# Nanobody variants against a YCII-related domain-containing protein

The target is a YCII-related domain-containing protein from Bacteroidota.

Target sequence: MKQYLITGYDHTDEGALKRRMDVRPHHLDGVHELLANNNYVMGGSILDDAGKMIGSVMVLQFETEEELEAWKKGEIYITAGVWETVDVKPFRVAVSVAM

Starting nanobody, numbered sequentially: QVQLVESGGGLVQPGGSLRLSCAASGFAEGDFILAAMGWFRQAPGQGLEAVAAISVSGSRTYYADSVKGRFTISRDNSKNTLYLQMNSLRAEDTAVYYCAALRIFTSTLGYIADYWGQGTLVTVSS

Here is the predicted structure of the unmutated complex.
Amino acid sequence: MKQYLITGYDHTDEGALKRRMDVRPHHLDGVHELLANNNYVMGGSILDDAGKMIGSVMVLQFETEEELEAWKKGEIYITAGVWETVDVKPFRVAVSVAM
Amino acid sequence: QVQLVESGGGLVQPGGSLRLSCAASGFAEGDFILAAMGWFRQAPGQGLEAVAAISVSGSRTYYADSVKGRFTISRDNSKNTLYLQMNSLRAEDTAVYYCAALRIFTSTLGYIADYWGQGTLVTVSS
Repeated sequence: MKQYLITGYDHTDEGALKRRMDVRPHHLDGVHELLANNNYVMGGSILDDAGKMIGSVMVLQFETEEELEAWKKGEIYITAGVWETVDVKPFRVAVSVAM
Repeated sequence: QVQLVESGGGLVQPGGSLRLSCAASGFAEGDFILAAMGWFRQAPGQGLEAVAAISVSGSRTYYADSVKGRFTISRDNSKNTLYLQMNSLRAEDTAVYYCAALRIFTSTLGYIADYWGQGTLVTVSS
């Protein structure tokens, strides 16, 4: 499978966290589907110094770029405007441990 | 950290109904229930059986064949609570029922549970 590093940063307005929290259950449903299909390597929230969520990192893997593009079209943090910026890079896991 | 506490078990006659609740706490600050959730049961002298599961948003549900049409799983994320409505209860439904927070959720056959409650006893007896 080809691996991708996805970095998303939320908007910085006062409503940004609420937009994230309003749809986060649907985002996590998507993560469970990725896990079930062996498409999820790891991920989590980027936090500010106060522990507030301000973004996300995800390492995903797919057999094809078509699958990656399909994921992007369905990712609610993209479609509902939770992430202001989204960066996608080709990636290779070097070392990982069980969490 | 995460704590799951079941309630609502008891003694009920065949054909009766019960509603189980599972109160969840200890998820990350600002979070209520952000895990897929499931109900499991263990009858005396038997192994653990998956009963029902629900996605994080509540939009997808799965049931064991033995309970389809009789049991309904639901969640209220604003109250941090998972429910199991059990109707048309049978003697074979007698078990300790556990709620669990799931890391993986695809169907009633494919799950990995991270956290478990202490259980609540349901006895169906005439």

All structures and binding outcomes are computed predictions, with no experimental support.

## A35Y

Binder A35, in CDR1, has no stable contact with the target. Introduced into the starting design, A35Y produces a large predicted gain in binding and becomes the baseline.

Y35 only grazes target H32, but other contacts appear: binder I33 packs against target L28, the binder F105 backbone hydrogen-bonds to H32, and binder T106 moves from target A36 to E33. The larger side chain probably acts indirectly, by settling CDR1 and CDR3.

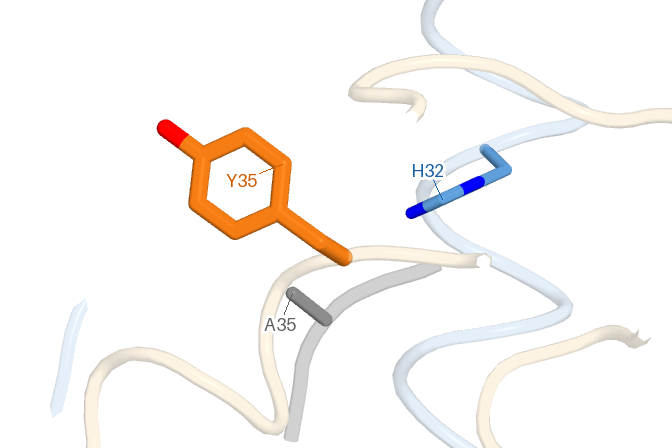
A35Y beside target H32, with the old side chain in gray, the new one in orange and the target in blue. Only one of the repeated predictions is pictured each time, with dashes for its possible hydrogen bonds; a bond that most other predictions lack is treated as absent in the text.

## S107K

Binder S107, in CDR3, makes backbone and side-chain hydrogen bonds to target E33. The variant's modelled interaction loses much strength against the baseline, and the change is dropped.

K107 finds no lasting partner, while binder F105 and T106 lose their contacts with target H32 and E33. In this background, lysine appears to unsettle the loop despite its complementary charge.

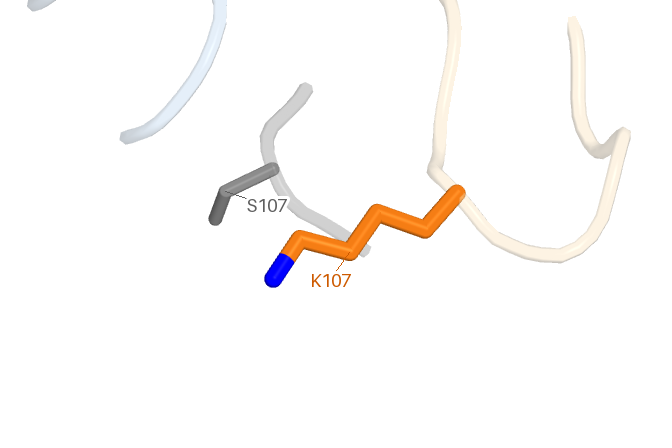
S107K, with the old binder overlaid on the new pose and no target residue near enough to draw.

## Y35L and F105H

Binder Y35 lightly touches target H32, to which F105 in CDR3 makes a backbone hydrogen bond. Together, the changes are predicted to be strongly unfavorable for binding, so the baseline stands.

The variant cannot be placed reliably on the target. Both aromatic rings may support the loops, but their effects cannot be separated.

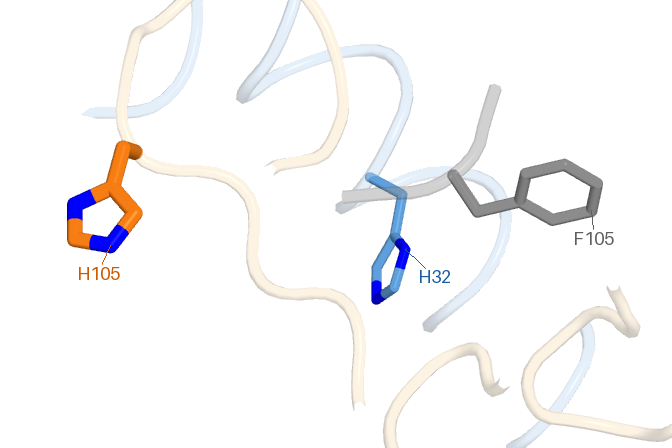
F105H near target H32, with the variant overlaid on the earlier pose.

## S57Y and I104T

Binder S57, in CDR2, lies against target P25 and H26 and hydrogen-bonds to D29, while I104, in CDR3, covers target L35 and A36. Checked in silico, the pair looks like a major downgrade and is discarded.

No dependable binding mode emerges. Tyrosine may be too bulky for the serine's site, and threonine may be too polar for the isoleucine's.

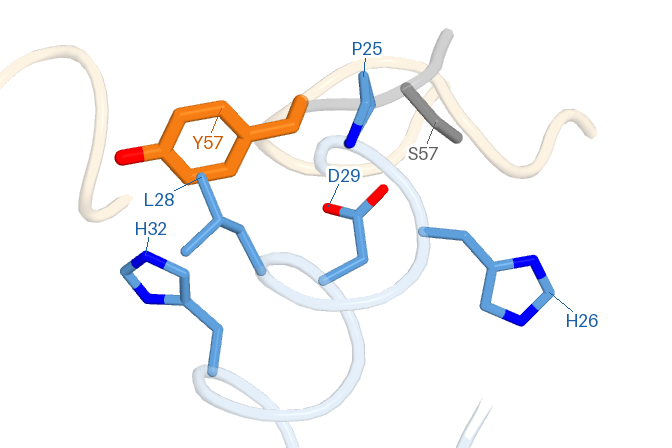
S57Y among target P25, H26, L28, D29 and H32.

## R60S and R103Y

Binder R60, in CDR2, forms a salt bridge with target E33, and R103, in CDR3, makes a backbone hydrogen bond to target H32. Introduced into the baseline, the changes produce a large predicted loss in binding and are not kept.

S60 loses the salt bridge, and binder S107 loses its bonds to E33. Y103 retains the backbone bond and adds packing against target L35. That packing apparently fails to offset a disturbance of CDR3, though neither change is isolated.

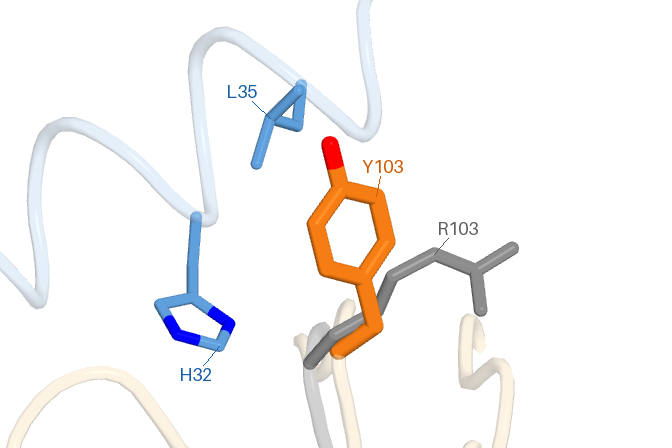
R103Y with target H32 and L35.

## R60H and G110L

Binder R60 pairs with target E33, whereas G110, in CDR3, has no persistent contact. The variant's computed interaction gains strength over the baseline, and both changes carry forward.

H60 makes no stable contact, and L110 rests against target A36. The salt bridge is evidently dispensable here, and the new nonpolar contact or a stiffer loop may explain the gain.

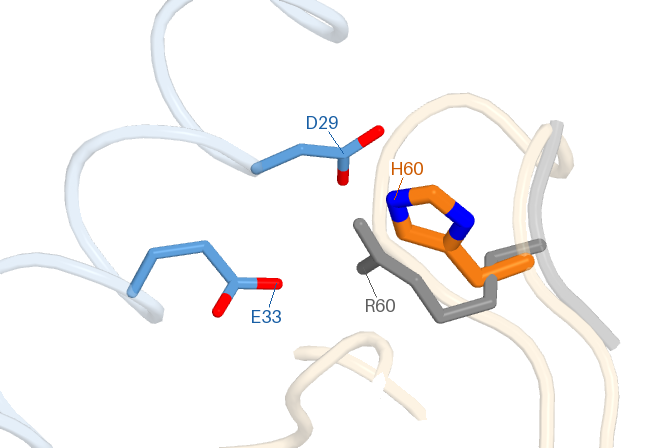
R60H with target D29 and E33.

## S107K and L110Q

Binder S107 hydrogen-bonds to target E33, and binder L110 packs against target A36. The pair is predicted to be favorable for binding and enters the baseline.

K107 keeps the backbone bond to E33, while Q110 merely brushes target A36 and N37. These sparser contacts do not explain the gain. Lysine's different fate here suggests that context matters, perhaps the residue at binder position 110 or the removal of R60's positive charge near E33.

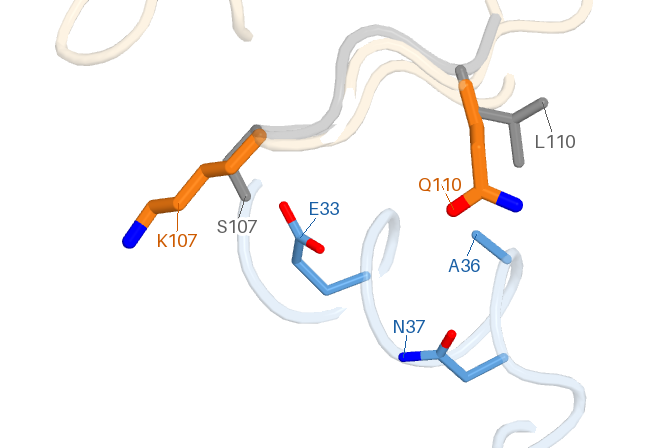
S107K and L110Q with target E33, A36 and N37.

## V56R and L102T

Binder V56, in CDR2, nestles against target P25, L28 and H32 and makes a backbone hydrogen bond to D29. Binder L102, in CDR3, just reaches H32. In silico, the variant looks like a steep downgrade and is set aside.

Its placement on the target is uncertain. A long, charged arginine probably fits poorly in the valine's compact site, although L102T may contribute.

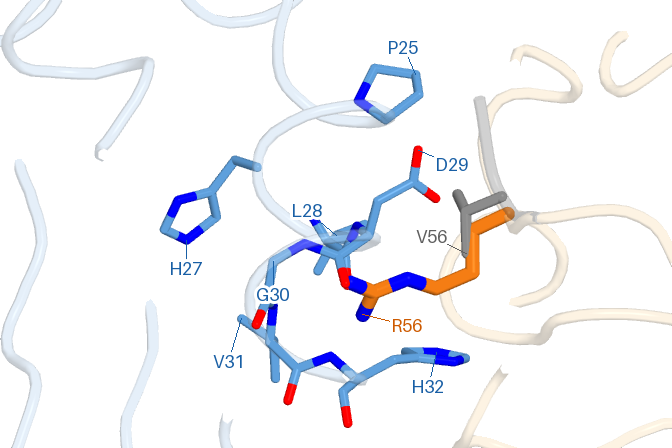
V56R overlaid on the earlier pose, near target residues including P25, L28, D29 and H32.

## T106I

Binder T106, in CDR3, packs against target E33. The variant's predicted interaction is much weaker than that of the baseline, so threonine stays.

I106 contacts both target E33 and A36, but binder K107 loses its backbone bond to E33. The bulkier side chain may shift the loop, gaining packing at the expense of hydrogen-bond geometry.

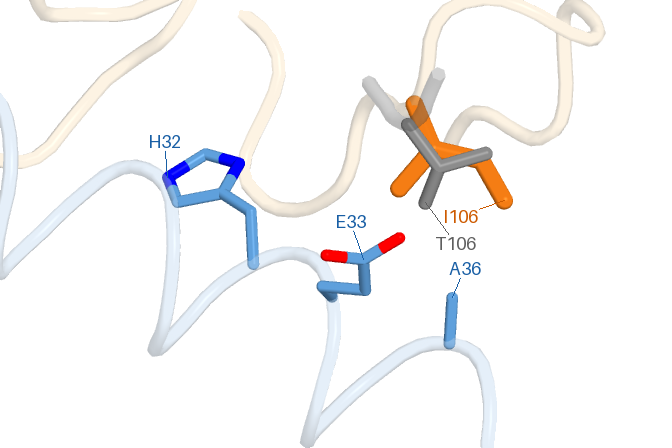
T106I with target H32, E33 and A36.

## V56R and S57N

Binder V56 and S57 together cover target P25, H26, L28 and H32, and both hydrogen-bond to D29. The changes are computed to be highly unfavorable for binding, and neither is retained.

The model finds no convincing arrangement for the complex. Enlarging both residues plausibly crowds the close approach of CDR2 to D29.

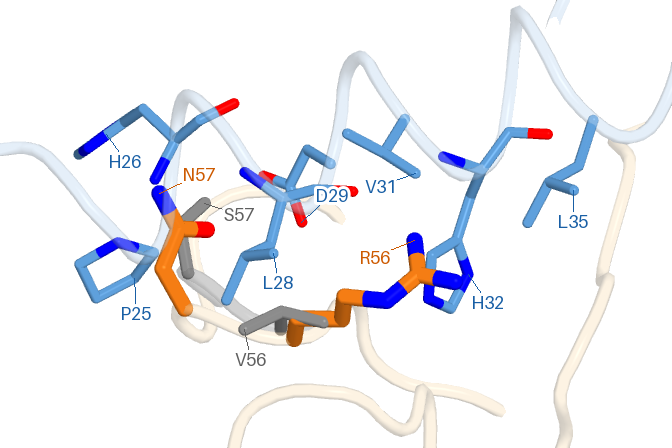
V56R and S57N overlaid on the earlier pose, near target residues including P25, H26, L28, D29 and H32.

## I33T and I104V

Binder I33, in CDR1, packs against target P25 and L28, and binder I104 against target L35 and A36. Added to the baseline, the changes produce a large loss in modelled binding and are dropped.

T33 trades its packing for a hydrogen bond to target R24, while V104 keeps the isoleucine's partners. Reduced hydrophobic burial at either position could account for the loss.

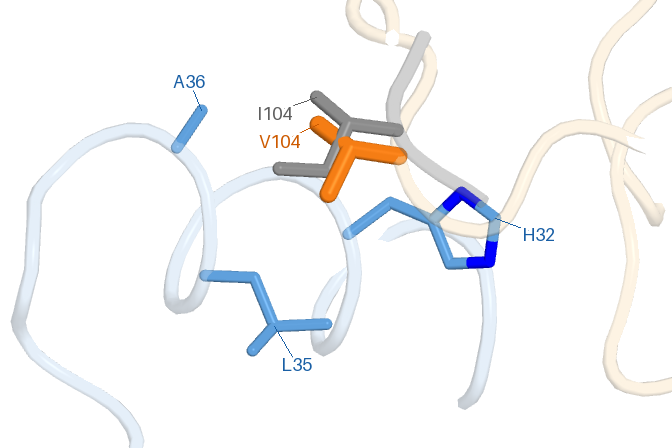
I104V with target H32, L35 and A36.

## I104Q

Binder I104 sits on the nonpolar side chains of target L35 and A36. The variant's predicted interaction weakens sharply against the baseline, which keeps isoleucine.

Q104 leaves that patch for target H32. Binder S59, R103 and T106 also lose their respective contacts with target D29, H32 and E33. This spread suggests that hydrophobic packing at position 104 helps seat both CDR2 and CDR3.

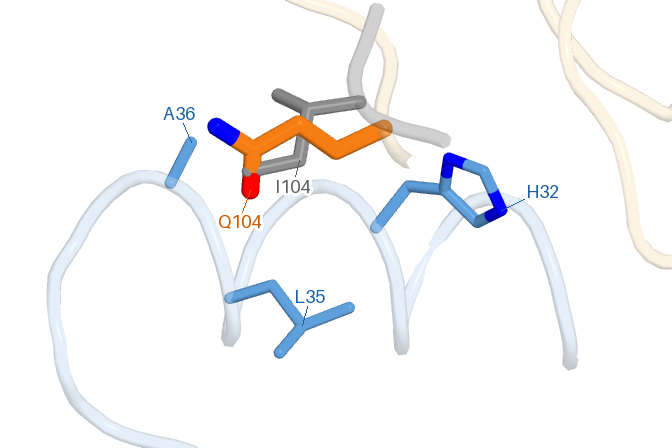
I104Q with target H32, L35 and A36.

## V56K

Binder V56 occupies the surface formed by target P25, L28 and H32, with its backbone bonded to D29. V56K is predicted to be very unfavorable for binding and is not adopted.

As with both arginine variants, no reliable pose results. This single change supports the inference that the site tolerates long, positively charged side chains poorly.

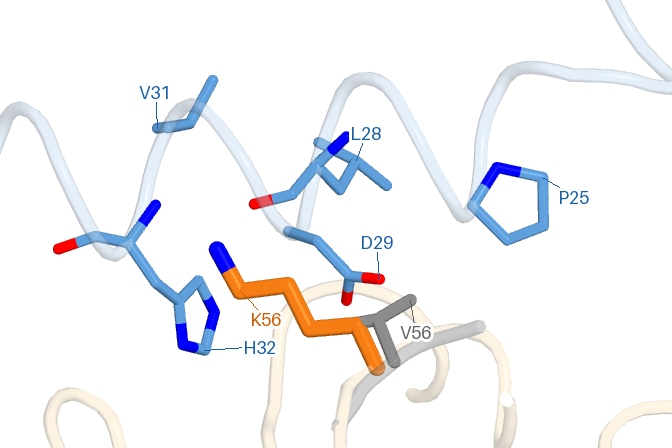
V56K overlaid on the earlier pose, with target P25, L28, D29, V31 and H32.

## I33A and A36Y

Binder I33 lies against target P25 and L28, and the binder's own A36, in CDR1, skims target H32. Evaluated in silico, the pair looks like a severe downgrade, leaving the baseline unchanged.

A33 scarcely reaches L28. Y36 packs against H32, but binder V56 loses that contact and binder I104 lifts off target L35 and A36. The ring may displace these residues while the alanine weakens CDR1 packing.

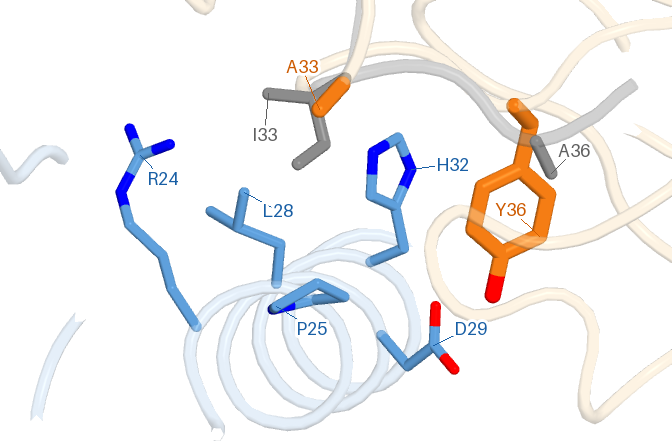
Binder I33A and A36Y with target R24, P25, L28, D29 and H32.

## L34T and L102I

Binder L34, in CDR1, packs against target L28 and makes a backbone hydrogen bond to target H32, which binder L102 touches lightly. Placed in the baseline, the changes produce a large computed loss in binding and are discarded.

Both new residues preserve these contacts, but binder I33 no longer packs against L28. Either beta-branched replacement might alter the local loop shape.

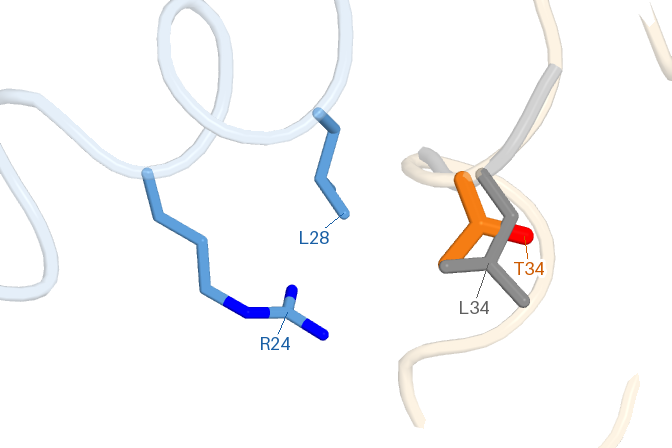
L34T with target R24 and L28.

## R103N

Binder R103 engages target H32 through a backbone hydrogen bond. The variant's modelled interaction is far weaker than the baseline's, so arginine remains.

N103 makes the same bond, and the contacts leave the loss unexplained.

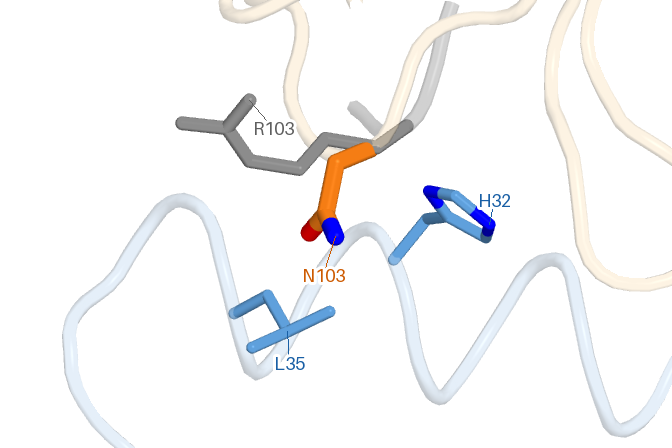
R103N with target H32 and L35.

## A35Y, R60H, S107K and G110Q combined

The best design overall carries these four changes and is predicted to bind far better than the start, with a confidently modelled interface.

Final sequence: QVQLVESGGGLVQPGGSLRLSCAASGFAEGDFILYAMGWFRQAPGQGLEAVAAISVSGSHTYYADSVKGRFTISRDNSKNTLYLQMNSLRAEDTAVYYCAALRIFTKTLQYIADYWGQGTLVTVSS

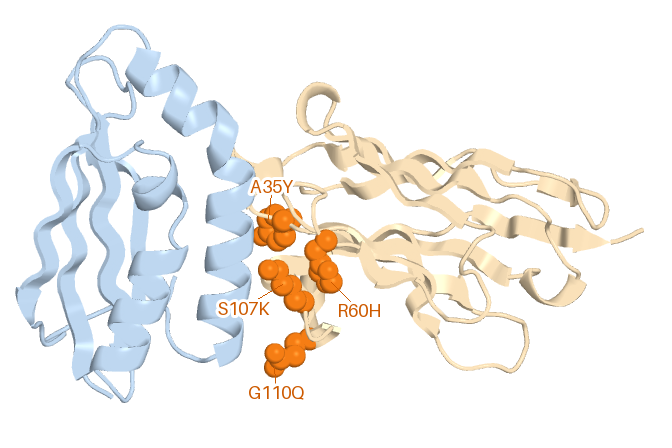
The final complex, with the target in pale blue, the binder in pale orange and the side chains that differ from the start as orange spheres.

The predictions favor hydrophobic packing on two patches of the target's helical surface. Binder I33, L34 and V56 cover the patch around target P25 and L28, and binder I104 covers target L35 and A36. Between them, small polar binder residues S55, S57 and S59 hydrogen-bond to target D29. Binder L34, R103 and F105 make backbone bonds to target H32, while binder T106 and K107 engage target E33.

Tyrosine at binder position 35 and arginine at 103 are favored despite little direct side-chain contact. A salt bridge from position 60 is optional, and the effect of lysine at 107 depends on its background. The predictions disfavor long cationic residues at 56, polar residues at 104 and isoleucine at 106. On the weaker evidence of paired changes, they also disfavor shrinking binder I33 or enlarging binder A36 or S57.